The target is a bacterial Dabb family protein.

Target sequence: MVRHVVMFKMKEGVSKQETARVLKSMDGVCPQIREMEVGIDFLQSERSYDVILSVLVDDEVALEAYQNDLYHCNVVKKFMHANRVSSVAVDYYVD

Starting nanobody, numbered sequentially along the chain: EVQLVESGGGVVQPGGSLRLSCVASRILSSFFLMAWYRQTPGNQRDWLATITSDGSTFYADSVKGRFTVSRDNAKNTVYLQMNSLRPEDTALYYCRDASKGYWGQGTLVTVSS

In silico complex, binder last:
Amino acid sequence: MVRHVVMFKMKEGVSKQETARVLKSMDGVCPQIREMEVGIDFLQSERSYDVILSVLVDDEVALEAYQNDLYHCNVVKKFMHANRVSSVAVDYYVD
Amino acid sequence: EVQLVESGGGVVQPGGSLRLSCVASRILSSFFLMAWYRQTPGNQRDWLATITSDGSTFYADSVKGRFTVSRDNAKNTVYLQMNSLRPEDTALYYCRDASKGYWGQGTLVTVSS
């Protein structure tokens, strides 16, 4: 299986709770997602980001389908593009 | 205070139609992401439809072509038009503001002859 992880730094004044709920709205909607987790950073250190998304999909084909999913693109990516400062991502294989 | 109030549930024959309404008691800051769910006893709530602030719509495969979500921003209202109803559509129907995390209390739909 493949895990896709993204960390987001949000613009000042953006609700992190709302951000997490928008990300979680893909659960049960995007068919490629086997499991997902959303977290809000509590430590707020100098190098901390604000919100993390972890998505588990079957393989690289499912990952590409997830990346191009219309709900993901038109709802979630649209929200995140308008409200984030930056993001970083890691993609890796899991057993 | 914010409340979501569903209405329009009732008893309908198979093949019939119902229109559900969801009214926000005050303007939500975004009204960004509104959704309909349903729940049968002993099961989790199932997602049915989502509508965004710009009017984009998304549907679960089980209801696509039979259900239509719409909104009237002037009335802070979201609708679910349900056509070609089947006995398996019998459930408690919930409105949700998915971006703010609010749920309505639900409205019961019964499809029975």

All structures and effects on binding described here are predicted by a computational model, not measured in an experiment.

## Mutant 1: S99H and G101D

With S99H and G101D in CDR3, the nanobody is far less likely to bind than the starting design, by the model. The original Ser99 only grazes target Glu18, Arg21 and Val22, and Gly101 grazes target Arg21. The mutant cannot be placed reliably on the target, and neither substitution can be blamed alone.

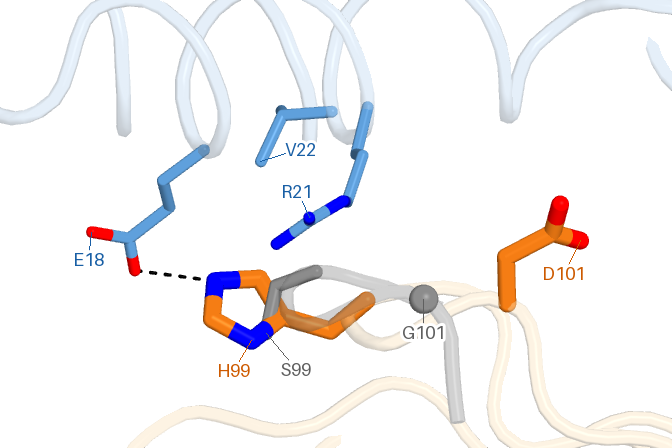
S99H and G101D beside target Glu18, Arg21 and Val22, with old side chains gray, new ones orange and target residues blue. The close-ups each come from a single predicted structure, whose polar contacts are dashed; the discussion ignores those that don't recur across predictions.

## Mutant 2: F58W

F58W, in CDR2, is expected to reduce affinity sharply. The original phenylalanine rests against target Leu70, Tyr71, Asn74 and Val75, whereas tryptophan yields no dependable complex. The larger ring may not fit this helical surface, and the starting design stands.

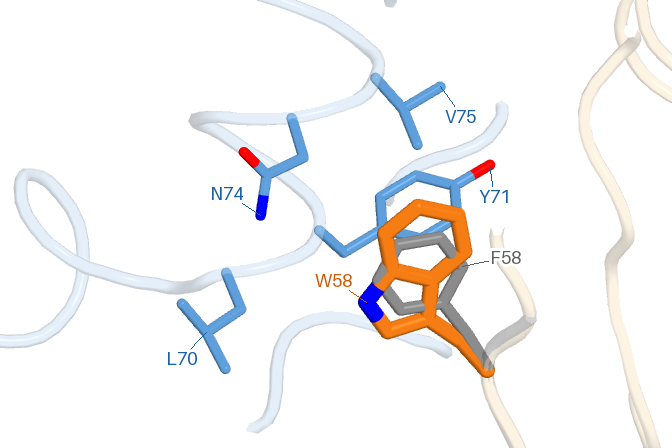
F58W overlaid on the earlier pose, with target Leu70, Tyr71, Asn74 and Val75.

## Mutant 3: S99L

The predicted effect of S99L is positive. Where serine hardly reaches the target, leucine lies against its Glu18 and Phe79 and makes a backbone hydrogen bond to its Arg21. A longer nonpolar side chain probably fills space that serine leaves open. This mutant becomes the best design so far.

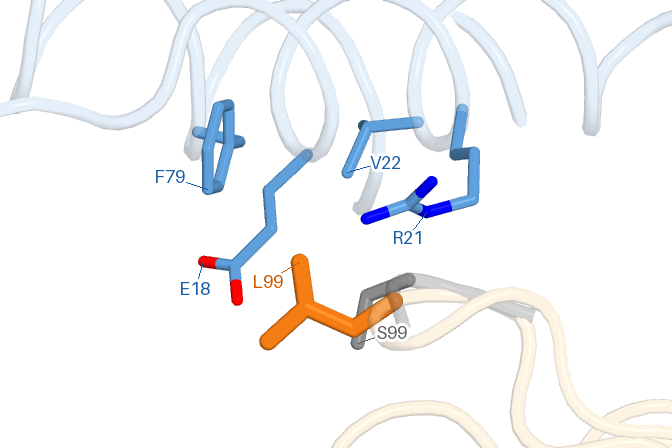
S99L with target Glu18, Arg21, Val22 and Phe79.

## Mutant 4: T50F

Adding T50F in CDR2 has a strongly negative predicted effect, and it is not retained. Threonine sits against target Tyr71, but with phenylalanine the model finds no convincing binding mode. An aromatic ring plausibly crowds a site that a small residue already fills.

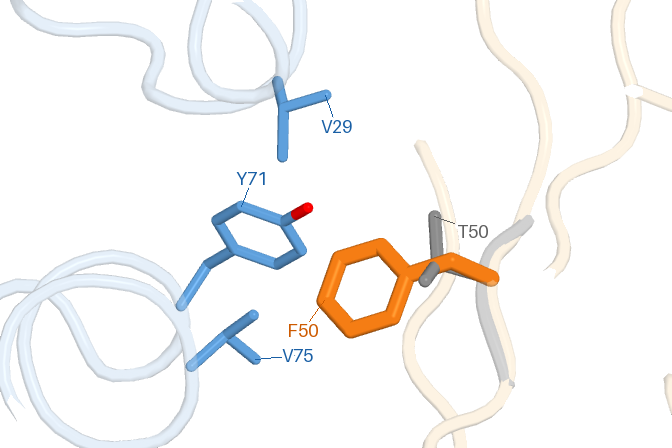
T50F overlaid on the earlier pose, with target Val29, Tyr71 and Val75.

## Mutant 5: G101S

By the model, G101S makes binding much less likely than in the best design so far. Glycine only brushes target Arg21, yet even serine leaves the complex uncertain. The loop may need a backbone conformation that glycine adopts easily, or may lack room for a side chain.

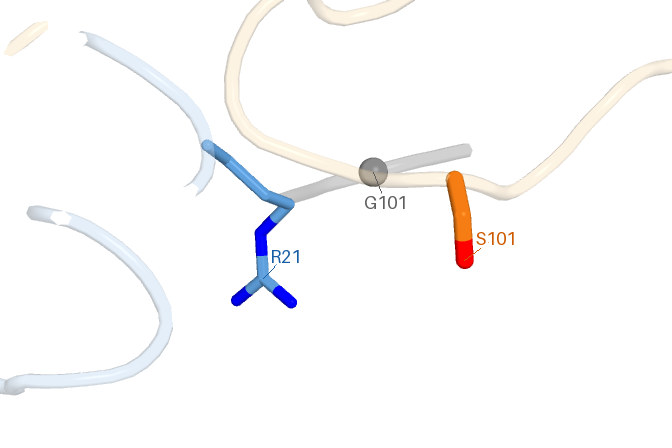
G101S overlaid on the earlier pose, with target Arg21.

## Mutant 6: F31I

In CDR1, F31I is expected to reduce affinity. Neither residue touches the target consistently, although the binder's neighboring Phe32 gains contact with target Val75. The contacts do not explain the loss, and Phe31 stays.

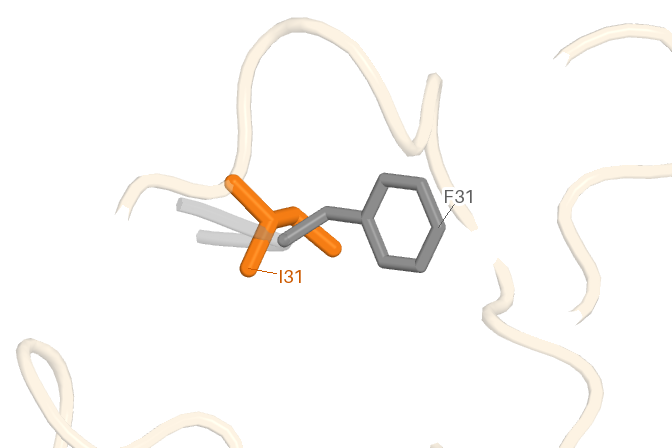
F31I, with no target residue near enough to be drawn.

## Mutant 7: D54I

The CDR2 substitution D54I carries a large predicted penalty. Aspartate forms a salt bridge with target Lys78, which isoleucine cannot do, and the mutant has no reliable placement. This suggests that the charge pair helps anchor the loop.

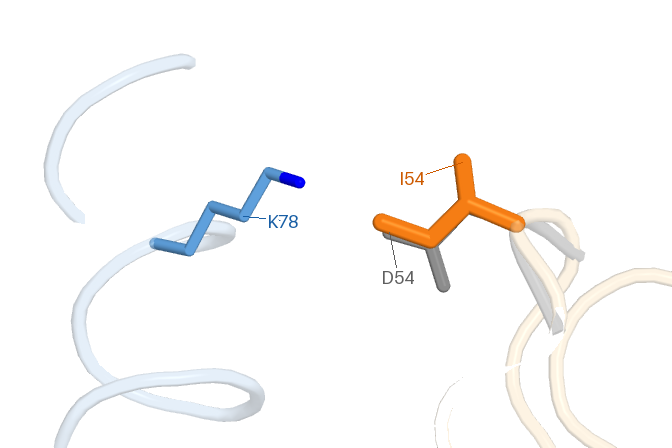
D54I overlaid on the earlier pose, with target Lys78.

## Mutant 8: A98I

A98I, in CDR3, is expected to enhance affinity greatly. Alanine scarcely meets target Arg21, while isoleucine reaches target Ser25. The branched side chain probably covers helical surface that a methyl group leaves exposed. The best design so far now carries A98I and S99L.

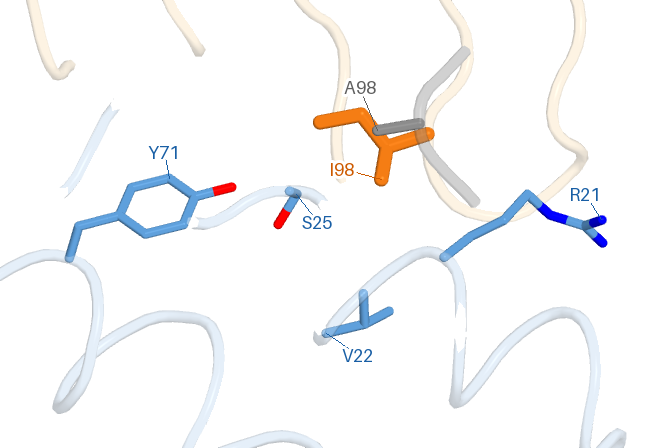
A98I with target Arg21, Val22, Ser25 and Tyr71.

## Mutant 9: S56D

S56D leaves predicted binding about the same. This CDR2 serine has no persistent partner, and aspartate only skims target Asn74, apparently too lightly to matter. The substitution is not carried forward.

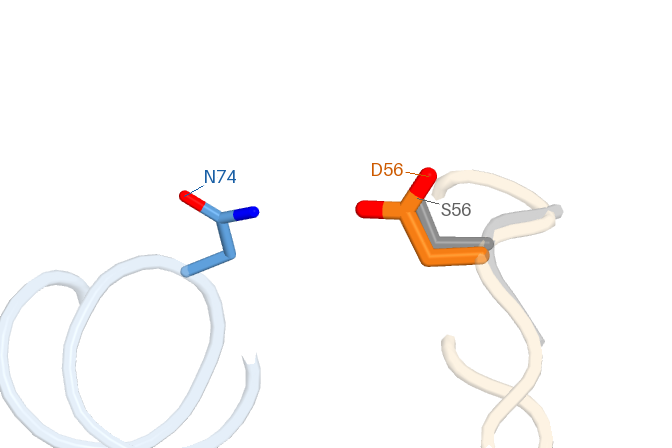
S56D with target Asn74.

## Mutant 10: K100P

For K100P, in CDR3, the predicted effect is negative. Lysine's salt bridge with target Glu18 gives way to faint proline contacts with Glu18 and Arg21, and binder Leu99 trades target Phe79 for Val22. Both the lost charge and proline's constrained backbone could contribute, and the lysine is kept.

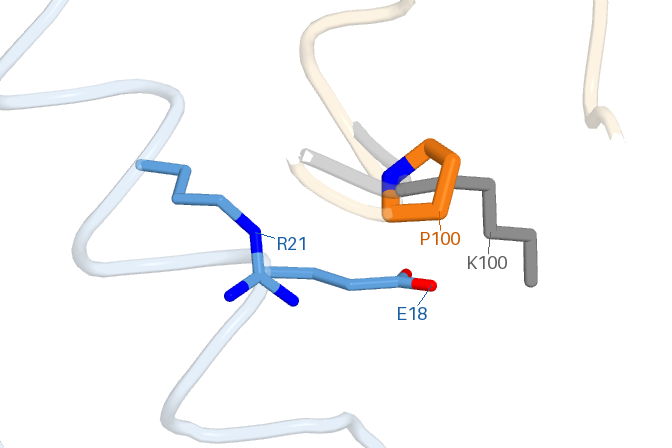
K100P with target Glu18 and Arg21.

## Mutant 11: L33Y and L99F

Together, L33Y in CDR1 and L99F in CDR3 are expected to reduce affinity substantially. Tyr33 meets target Val75 just as leucine does. Phe99 keeps the backbone hydrogen bond to target Arg21 and the contact with Phe79, and adds Val22. These contacts do not account for the decline, though aromatic bulk at either position might strain the fit.

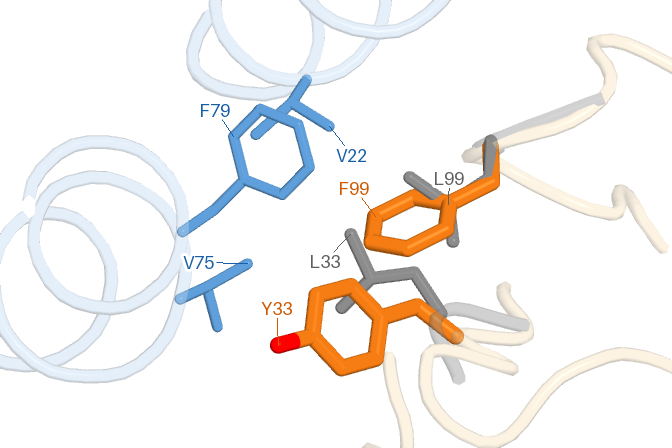
L33Y and L99F with target Val22, Val75 and Phe79.

## Mutant 12: D54N and I98E

A nanobody bearing D54N and I98E is far less likely to bind, by the model. Beforehand, Asp54 pairs with target Lys78 and Ile98 lies against target Ser25; afterward, no trustworthy complex emerges. Neutralizing the aspartate and putting a charge in place of isoleucine could each be costly, but their effects cannot be separated.

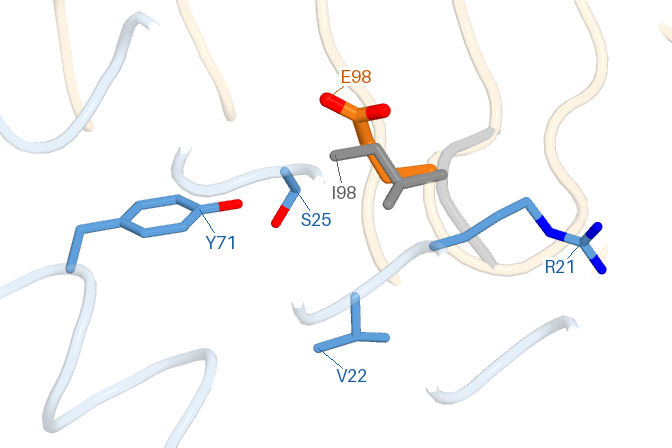
I98E overlaid on the earlier pose, with target Arg21, Val22, Ser25 and Tyr71.

## Mutant 13: G101Q

The predicted effect of G101Q is strongly negative. Unlike glycine, glutamine presses against target Arg21 and hydrogen-bonds to it, but binder Leu99 loses target Phe79. The new bond seemingly cannot compensate for disturbing the loop.

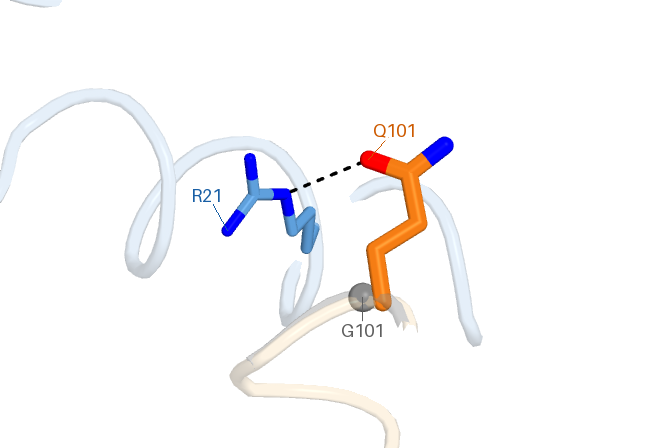
G101Q with target Arg21.

## Mutant 14: G101R

G101R is expected to reduce affinity markedly. It replaces glycine's light touch with a positive charge close to target Arg21, although binder Phe58 gains target Asn74 and binder Leu99 gains target Val22. Repulsion may contribute, but neutral serine and glutamine also fare badly, so the loss of glycine is the likelier common cause.

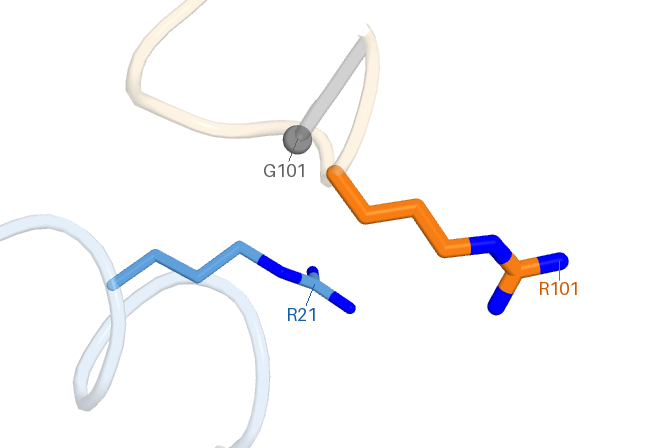
G101R with target Arg21.

## Mutant 15: L33F and L99E

Combining L33F with L99E makes binding much less likely in the model. The two leucines contact target Val75 and Phe79, respectively, whereas the mutant settles into no credible arrangement. A carboxylate would be poorly suited to the vicinity of target Phe79 and Glu18, but the ring at binder position 33 may also be responsible.

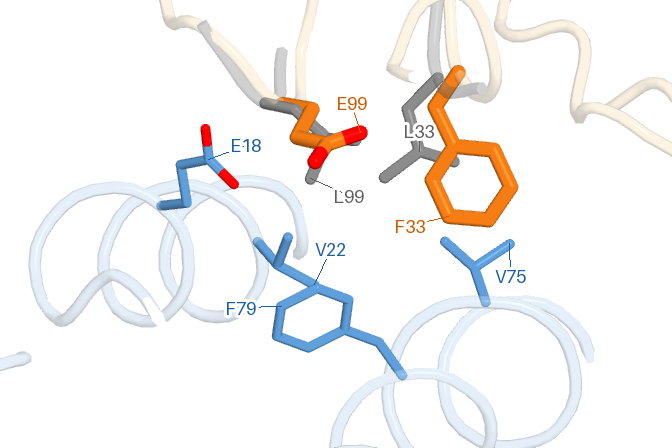
L33F and L99E overlaid on the earlier pose, with target Glu18, Val22, Val75 and Phe79.

## Mutant 16: L33I and F58V

L33I and F58V together are expected to enhance affinity. Ile33 retains target Val75, while Val58 keeps target Leu70 and Tyr71 but gives up Val75. Elsewhere, the binder's Trp47 gains target Tyr71, its Thr50 gains target Val75, and its Ser56 hydrogen-bonds to target Lys78. A smaller nonpolar residue at position 58 may let this face settle closer, although neither substitution is tested alone. Both join the best design so far.

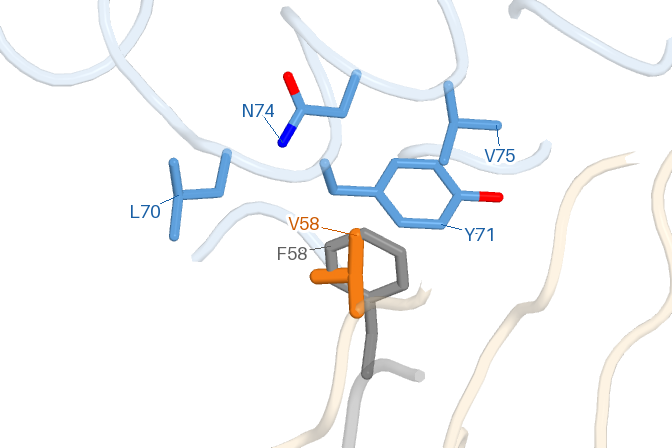
F58V with target Leu70, Tyr71, Asn74 and Val75.

## Mutant 17: V58D

V58D has a large negative effect on predicted binding. Aspartate keeps valine's contact with target Tyr71 but loses Leu70, and the links from binder Thr50 to target Val75 and binder Ser56 to target Lys78 disappear. Burying a charge against this largely nonpolar patch is probably unfavorable.

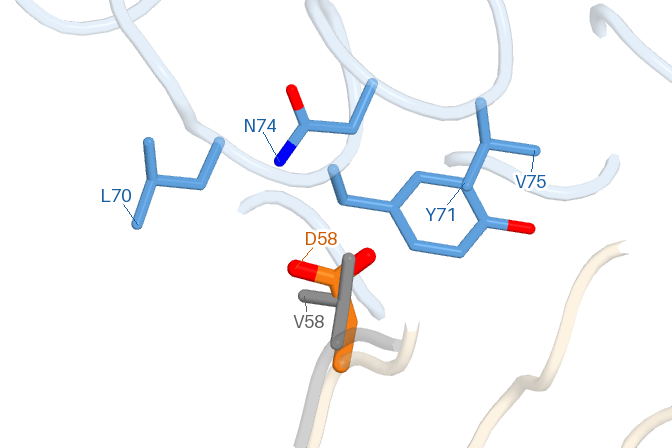
V58D with target Leu70, Tyr71, Asn74 and Val75.

## What the target asks of a binder

The best design overall is mutant 16, which carries L33I, F58V, A98I and S99L. Its interface is modelled with confidence, and it is predicted to be far more likely to bind than the starting nanobody.

Final sequence: EVQLVESGGGVVQPGGSLRLSCVASRILSSFFIMAWYRQTPGNQRDWLATITSDGSTVYADSVKGRFTVSRDNAKNTVYLQMNSLRPEDTALYYCRDILKGYWGQGTLVTVSS

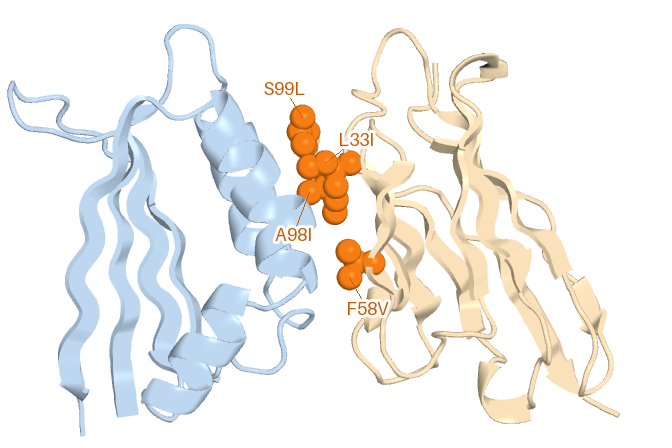
The final complex, with the target pale blue, the binder pale orange and the side chains changed by L33I, F58V, A98I and S99L as orange spheres.

The predictions favor medium-sized aliphatic side chains against this mostly helical site. In CDR3, Ile98 covers target Val22 and Ser25, and Leu99 covers target Glu18, Val22 and Phe79; each is supported by a single substitution. Binder Ile33 and Val58, supported only as a pair, join Trp47, Thr50 and Thr52 over the target patch formed by Leu70, Tyr71 and Val75. The model also favors complementary charges, with binder Asp54 facing target Lys78, accompanied by a hydrogen bond from binder Ser56, and binder Lys100 facing target Glu18.

By the same predictions, the binder should keep Gly101 and Phe31, although they touch the target little or not at all. It should avoid phenylalanine at position 50, tryptophan or aspartate at 58, and the loss of either salt bridge. Aromatic residues at 33 and 99 and glutamate at 98 or 99 also look unfavorable, though that evidence comes only from paired substitutions.